A minibinder and its variants against a bacterial CYTH domain-containing protein

The starting design is a 75-residue minibinder that sits against its target, a bacterial CYTH domain-containing protein, by pairing two strands with the target's strands and laying a helix over a hydrophobic patch. All structures and binding effects here are inferred by computation, not observed.

Target sequence: MIQESRINHTRTVSTSLEREIKLRFASPIEAKSVILSIGATPVRPRRLQRDHVLDTSKQTLHQDCSVLRVRIEPRESRLTFKGPPQSSTMKLREEIELTVEDGSALLRVLERVGFHVAFRYEKYREEFNWKDVIIALDETPIGTFVELEGTENSIHMAADRLGRTPSDYVTKSYHTLFIQHCESSHLEDTHMLFGNLQ

Starting binder: GLRVEYTFTLENPTPEEVEEFAEFIKEFAEPGGNYEKGEMMAKIFLELAKVFPKIEFTARGPEIEEERRERLRRQ

A model of the two together, with the target as the first chain:
Amino acid sequence: MIQESRINHTRTVSTSLEREIKLRFASPIEAKSVILSIGATPVRPRRLQRDHVLDTSKQTLHQDCSVLRVRIEPRESRLTFKGPPQSSTMKLREEIELTVEDGSALLRVLERVGFHVAFRYEKYREEFNWKDVIIALDETPIGTFVELEGTENSIHMAADRLGRTPSDYVTKSYHTLFIQHCESSHLEDTHMLFGNLQ
Amino acid sequence: GLRVEYTFTLENPTPEEVEEFAEFIKEFAEPGGNYEKGEMMAKIFLELAKVFPKIEFTARGPEIEEERRERLRRQ
């Protein structure tokens, strides 16, 4: 059915790479040094990501634990939908991602459909591979983080190699971390942007 | 069922192809029976298809029912 002459597709069976944690680091330089020291190899260069989390005026997506996000990068923009976490043992989420060249046009379409930008955040991201783990080094307005994505066991192994134990794991979103940062620092900023947290 | 990754490239699709793909999105985005989100994603896709002649699409999650039935029928 979907196999049409004007629609090309591939289908692969995947092992789940849908678990992720964050680890705090003192600086991007320290984090990158440790990441390279364990034998991780770079796969995507450091680039600015400007993220826009979208919702309806009734906060329909937030209430359903779903995410709709537009990420604008220098060479491409992506619309990502993540469904609510499934209950079972894996906390699996359906994920749909569309890539286009013009992120501003993408945002305008979404506004016409009835969405607005509810939260914006920026970060620099550099990505590495270590075995079956994706390692993302994030420089954010609220600090340096390393994200590990993979299976539960491989995440634990990667974190251990990075000198971290489960007591160091952060499972909160950047939105939650930002809210907590602003509360503890008595800041009233609504978006996690470079230059706003001065 | 299986966990799969679908990758699609749509280039100047016909109206029929757009409609068929919107139905795929709807089914894929409604895990556990939340059809409202599938309708929403299909509506978004339909509007994007009017603006962007080429869309690259990746979907990760459980195998859709139609493809599961097709795979099991071949066994």

The binder's first strand hydrogen-bonds, backbone to backbone, with target N8, T10, T12 and S14, and its second with target E95, E97 and T99. Its second helix brings M40, M41, I44 and L48 against a surface that includes target F81, L106, L110 and F115. Each mutant is made from, and compared with, the best design so far, which we call the working design.

We begin with T7H, in the first strand, where the threonine pairs with target T10 through its backbone. The swap is predicted to be tolerated, without gain, and is not kept. Histidine makes the same pairing, which needs no particular side chain.

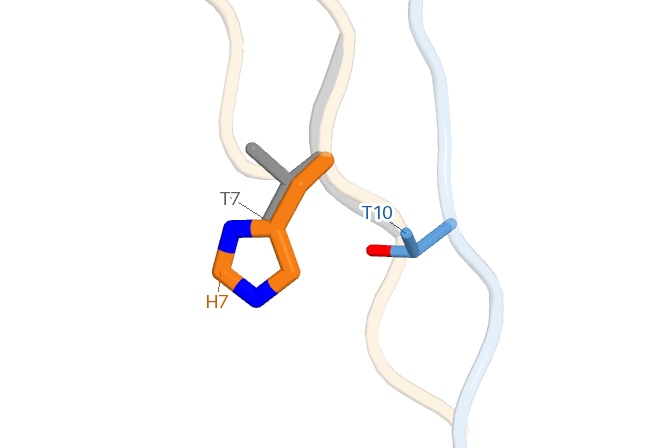
T7H beside target T10, with the old side chain in gray, the new one in orange and the target in blue. These views use one predicted model apiece and draw its polar contacts as dashes; the description keeps to bonds found in a majority of the models.

E66Y changes a third-helix glutamate that has no steady partner on the target. Predicted binding stays about the same, and E66 remains. The tyrosine finds no lasting contact either, so its ring seems to add little.

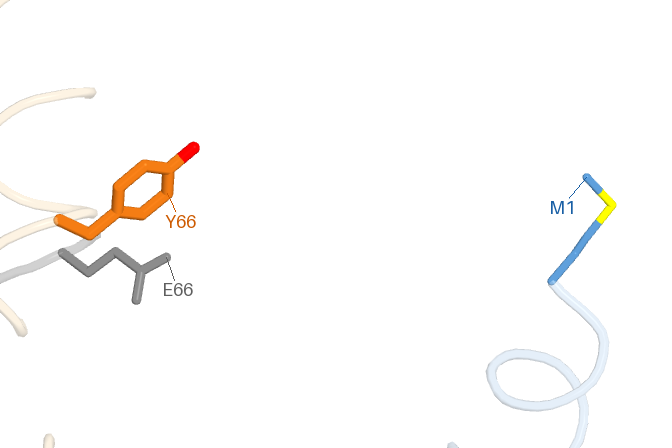
E66Y, shown with target M1.

N34Q lengthens a loop residue that only grazes target D64. The calculation has no real preference, so asparagine stays. Glutamine is just as marginal against D64, suggesting that a longer reach for the amide achieves little.

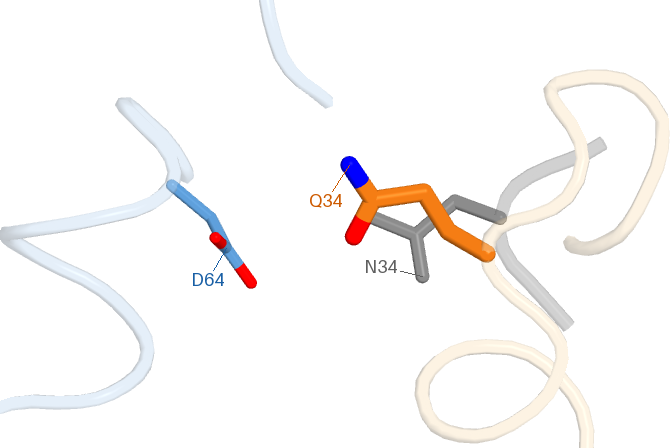
N34Q, shown with target D64.

E5R reverses a charge in the first strand, where the glutamate's backbone pairs with target T12. The mutant comes out level in the prediction and is set aside. Arginine preserves the pairing, and the sign of the charge appears unimportant.

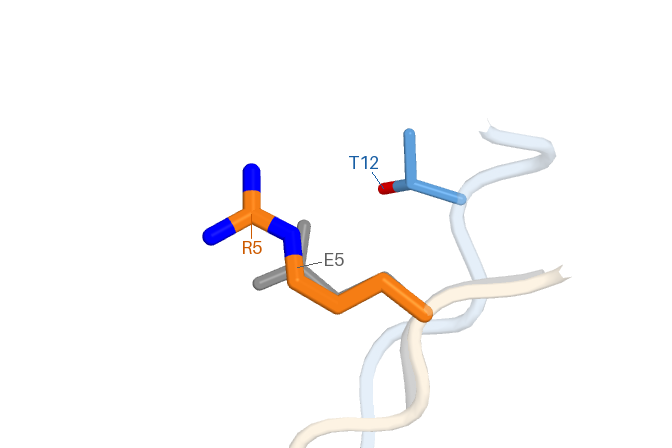
E5R beside target T12.

In the second helix, E47L replaces a glutamate resting against target V113. This mutant is a poorer predicted binder and is dropped. Leucine touches both V109 and V113 of the target, but binder R3, K43 and I44 lose contacts with target L92, V113 and L68, respectively. Position 47 may lie at the partly exposed rim of the patch, where a charged tip would suit the surrounding water better than leucine does.

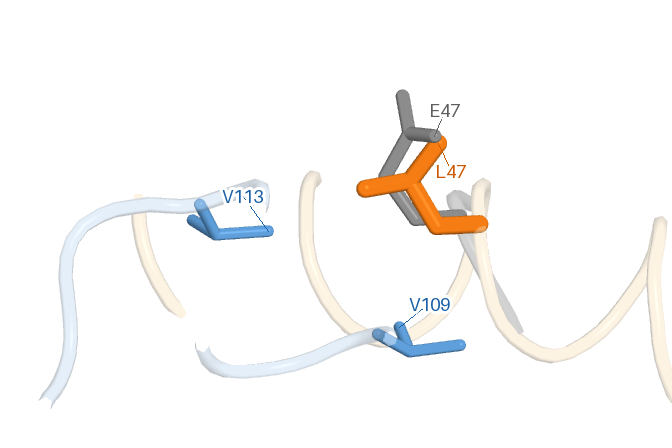
E47L with target V109 and V113.

V18I enlarges a first-helix valine that makes no steady target contact. The swap is predicted to be neutral and is not carried forward. Isoleucine also stays clear of the target, which probably explains the indifference.

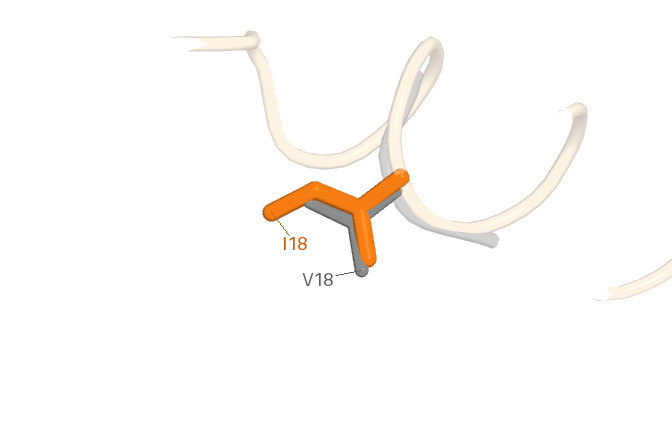
V18I, with no target residue near enough to draw.

G32R puts a long, charged side chain on a loop glycine with no steady target contact. It is predicted to strengthen binding, and this mutant becomes the working design. The R32 backbone hydrogen-bonds to target Q86, binder N34 gains a hydrogen bond to target E94, and binder M41 and F45 meet target I96 and L98, although a few contacts elsewhere lapse. Replacing a flexible glycine may settle the loop and shift how the binder sits, so the benefit need not come from the charge.

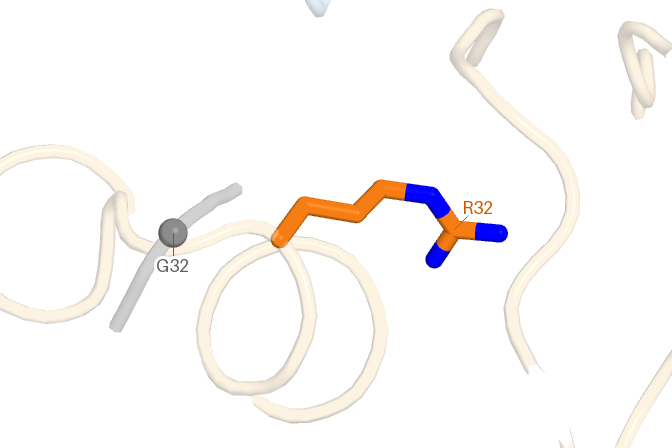
G32R, with the old binder laid onto the new pose and no target residue near enough to draw.

E5T returns to the glutamate paired with target T12. Predicted binding is essentially unchanged, and E5 stays. Threonine keeps the backbone pairing, and binder R3 picks up a salt bridge with target E95 to no evident benefit. With negative, positive and neutral residues all serving, position 5 seems to work through its main chain.

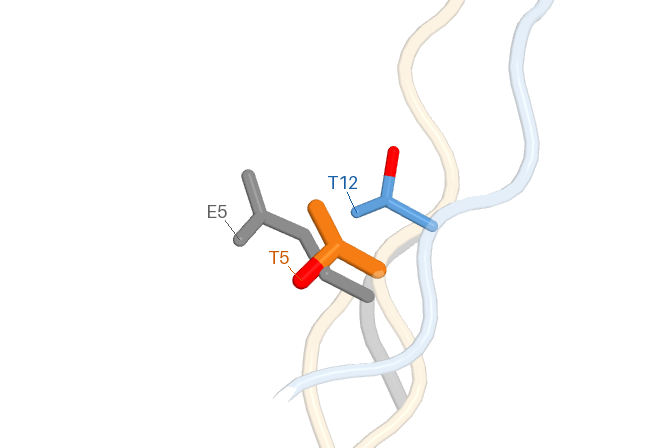
E5T beside target T12.

F21A removes a first-helix aromatic ring that leans on target I7. The mutant comes out ahead in the prediction, so F21A joins G32R in the working design. Alanine hardly reaches I7, but binder F8, L10 and E20 now all touch it. The likely explanation is that the bulky ring keeps this target loop from settling against the neighboring residues.

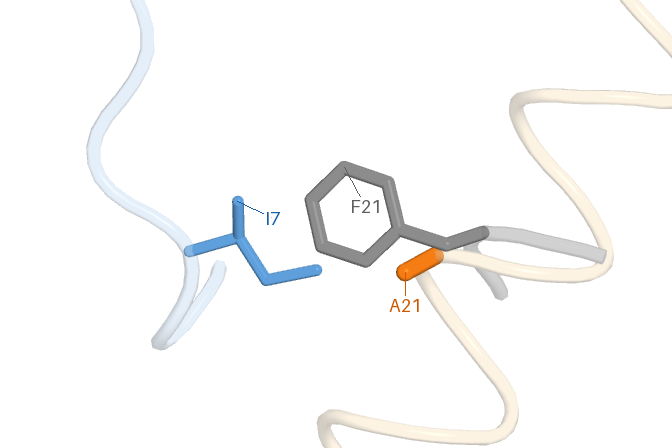
F21A with target I7.

T7N tests another polar residue in place of the threonine paired with target T10. It makes no appreciable difference to the prediction and is left out. As with histidine, the backbone hydrogen bonding survives, and that is probably what matters here.

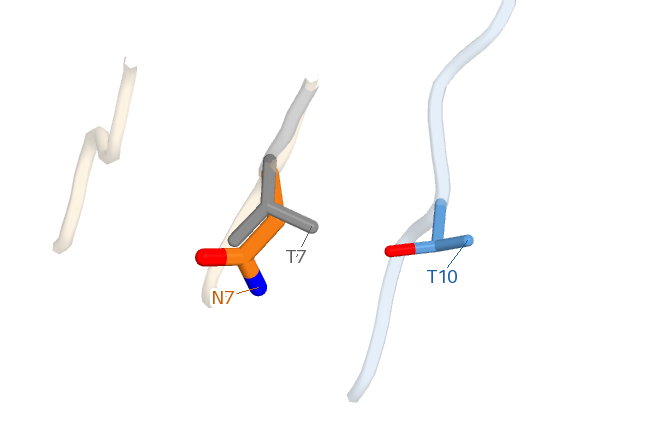
T7N beside target T10.

M41D puts an acid in the second helix, where methionine lies among target L79, F81 and I96. The swap is predicted to be damaging, and methionine is retained. Of those three partners, aspartate keeps only F81, and its negative charge sits close to target E94. Lost hydrophobic contact, the cost of burying a carboxylate and charge repulsion could all contribute.

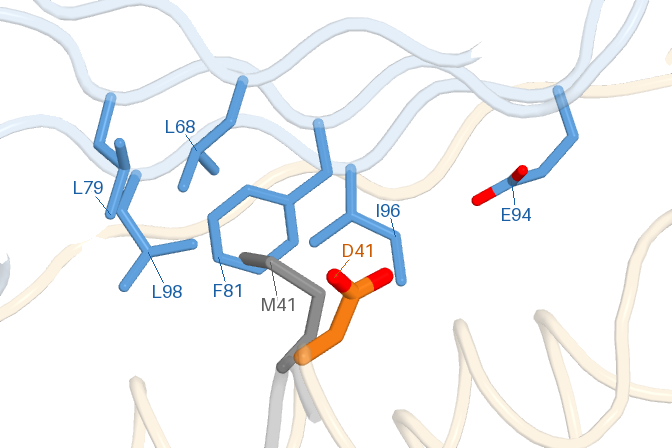
M41D among target L68, L79, F81, E94, I96 and L98.

N34L replaces the loop asparagine, which in the working design touches and hydrogen-bonds to target E94. The calculation favors it, and the working design becomes F21A+G32R+N34L. Leucine gives up the hydrogen bond but stays against E94, while binder F24 and R60 gain contacts with target H9 and E95. Binder L10 leaves target I7, and R60 loses a salt bridge with target E97. A nonpolar side chain may fit better along the aliphatic part of E94. That would agree with glutamine's lack of effect, though glutamine was tried in a different background.

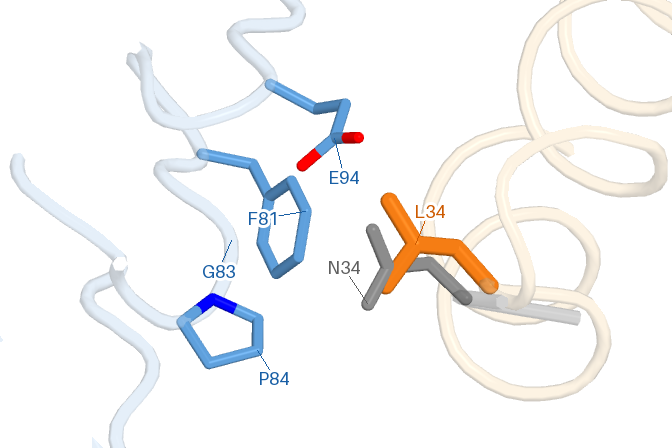
N34L with target F81, G83, P84 and E94.

K54A trims a second-strand lysine that only brushes target T99 and V100. The swap is predicted to be tolerated but offers no advantage, so it is not adopted. Alanine is equally peripheral, implying that the long side chain does little for the interface.

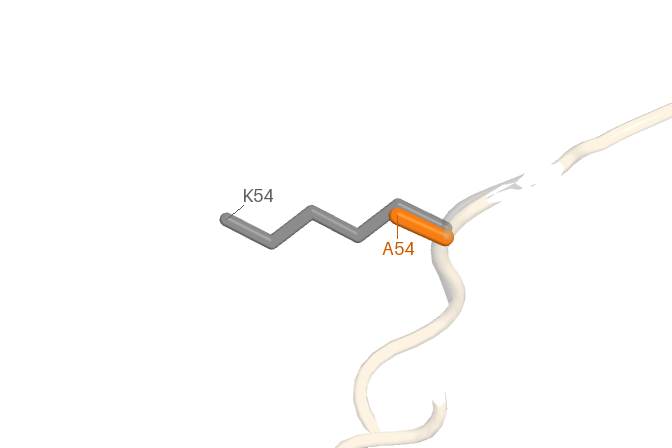
K54A, with no target residue near enough to draw.

In the third helix, E67F replaces a glutamate that lies against target R11 and hydrogen-bonds to it through the backbone. The mutant is neither a better nor a poorer predicted binder, and E67 stays. Phenylalanine has no steady target contact, and binder E70 also loses its salt bridge to R11. These polar links apparently contribute little.

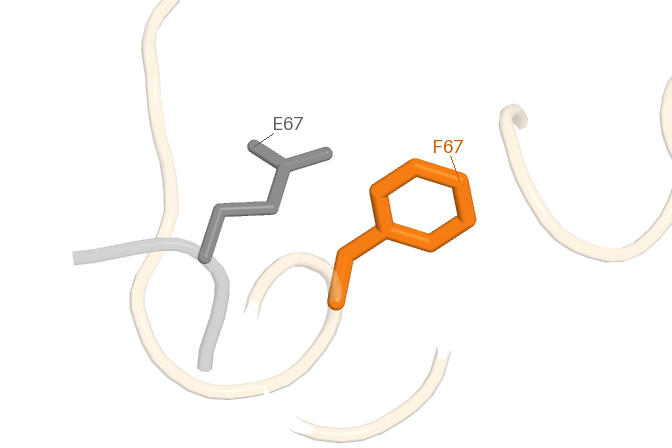
E67F, with the old binder laid onto the new pose and no target residue near enough to draw.

K37V shortens a second-helix lysine that touches target L61, D64 and F81 and forms a salt bridge with D64. The prediction hardly moves, and lysine is kept. Valine retains only the F81 contact. Perhaps that is the useful one, since exposed salt bridges often bring little net energy.

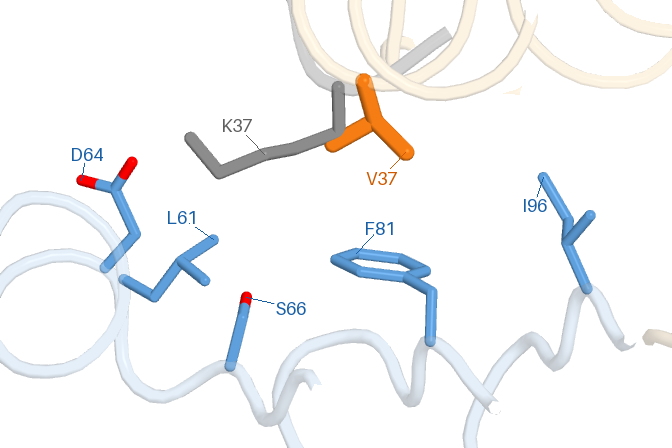
K37V with target L61, D64, S66, F81 and I96.

G1Y adds a ring at the binder's N-terminus, where the glycine backbone hydrogen-bonds with target S16. The mutant is computed to be on a par with the working design and is not taken further. Tyrosine trades those bonds for contacts with target L17 and L92, plausibly an even exchange.

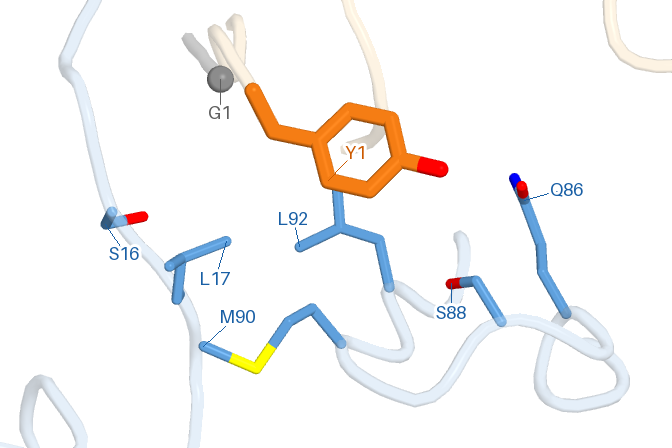
G1Y with target S16, L17, Q86, S88, M90 and L92.

R3Y changes a first-strand arginine that pairs with target S14 and rests against target L92. Predicted binding is much as before, so R3 remains. Tyrosine preserves both interactions and also reaches target S16, suggesting that either large side chain can fill this place.

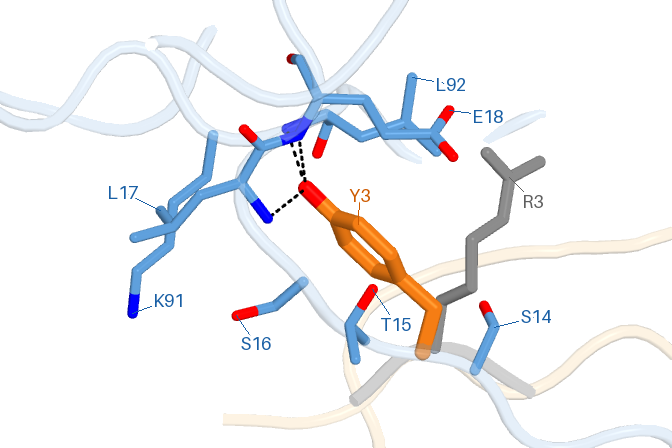
R3Y with target S14, T15, S16, L17, E18, K91 and L92.

E47K reverses the charge of the second-helix glutamate next to target V113. The swap is predicted to be tolerated, with no improvement, and is not kept. Lysine holds the same contact. Since either charge is acceptable while leucine is disfavored, the position probably prefers a long side chain with a polar end.

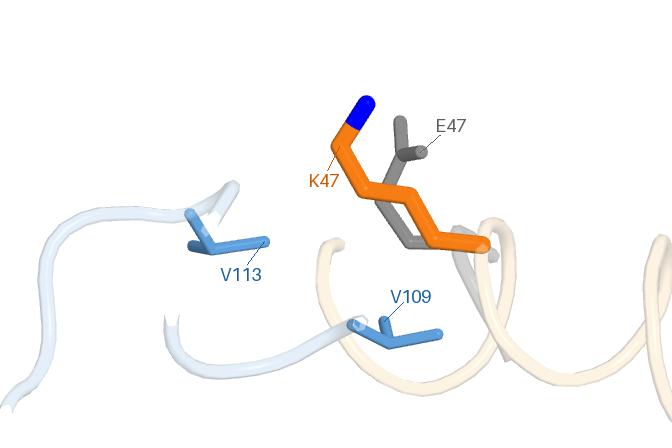
E47K with target V109 and V113.

The best design of the series is F21A+G32R+N34L, a far better predicted binder than the start, with a confidently modelled interface.

Final binder: GLRVEYTFTLENPTPEEVEEAAEFIKEFAEPRGLYEKGEMMAKIFLELAKVFPKIEFTARGPEIEEERRERLRRQ

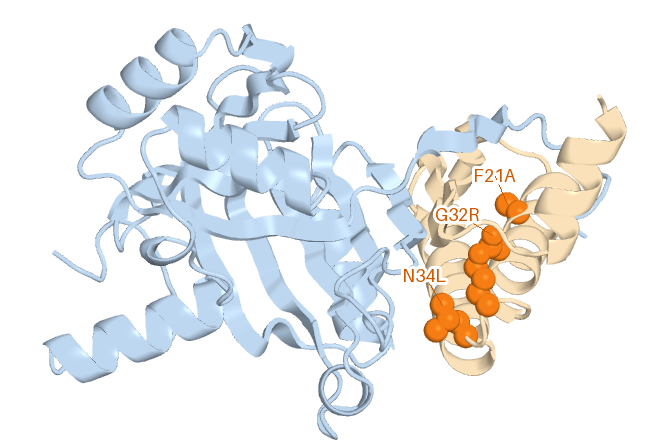
The whole final complex, with the target in pale blue, the binder in pale orange and the side chains changed by F21A+G32R+N34L as orange spheres.

Against this target, the predictions favor two paired strands together with a hydrophobic face. Binder positions 3, 5 and 7 pair with target S14, T12 and T10, and positions 56, 58 and 60 with target T99, E97 and E95. The first-strand positions accept every side chain tried, so their backbone geometry appears to be the main requirement. In the model, binder M40, M41, I44, L48 and F52 cover the patch around target F81, L106, L110 and F115, while binder F28, F45, I55 and F57 cover target I96 and L98. Only position 41 of this group is tested, and there the hydrophobic methionine is preferred to aspartate.

Around that core, the calculation favors a small residue at binder position 21 beside target I7, arginine over glycine at 32, and leucine over asparagine at 34. In the final model, both loop residues lie against target E94, and the hydrogen bond to target Q86 is no longer a steady feature. The swaps tried at binder positions 1, 18, 37, 54, 66 and 67 bring no predicted gain. What the predictions advise against is an acid at 41, near target E94, and leucine in place of a charged side chain at 47.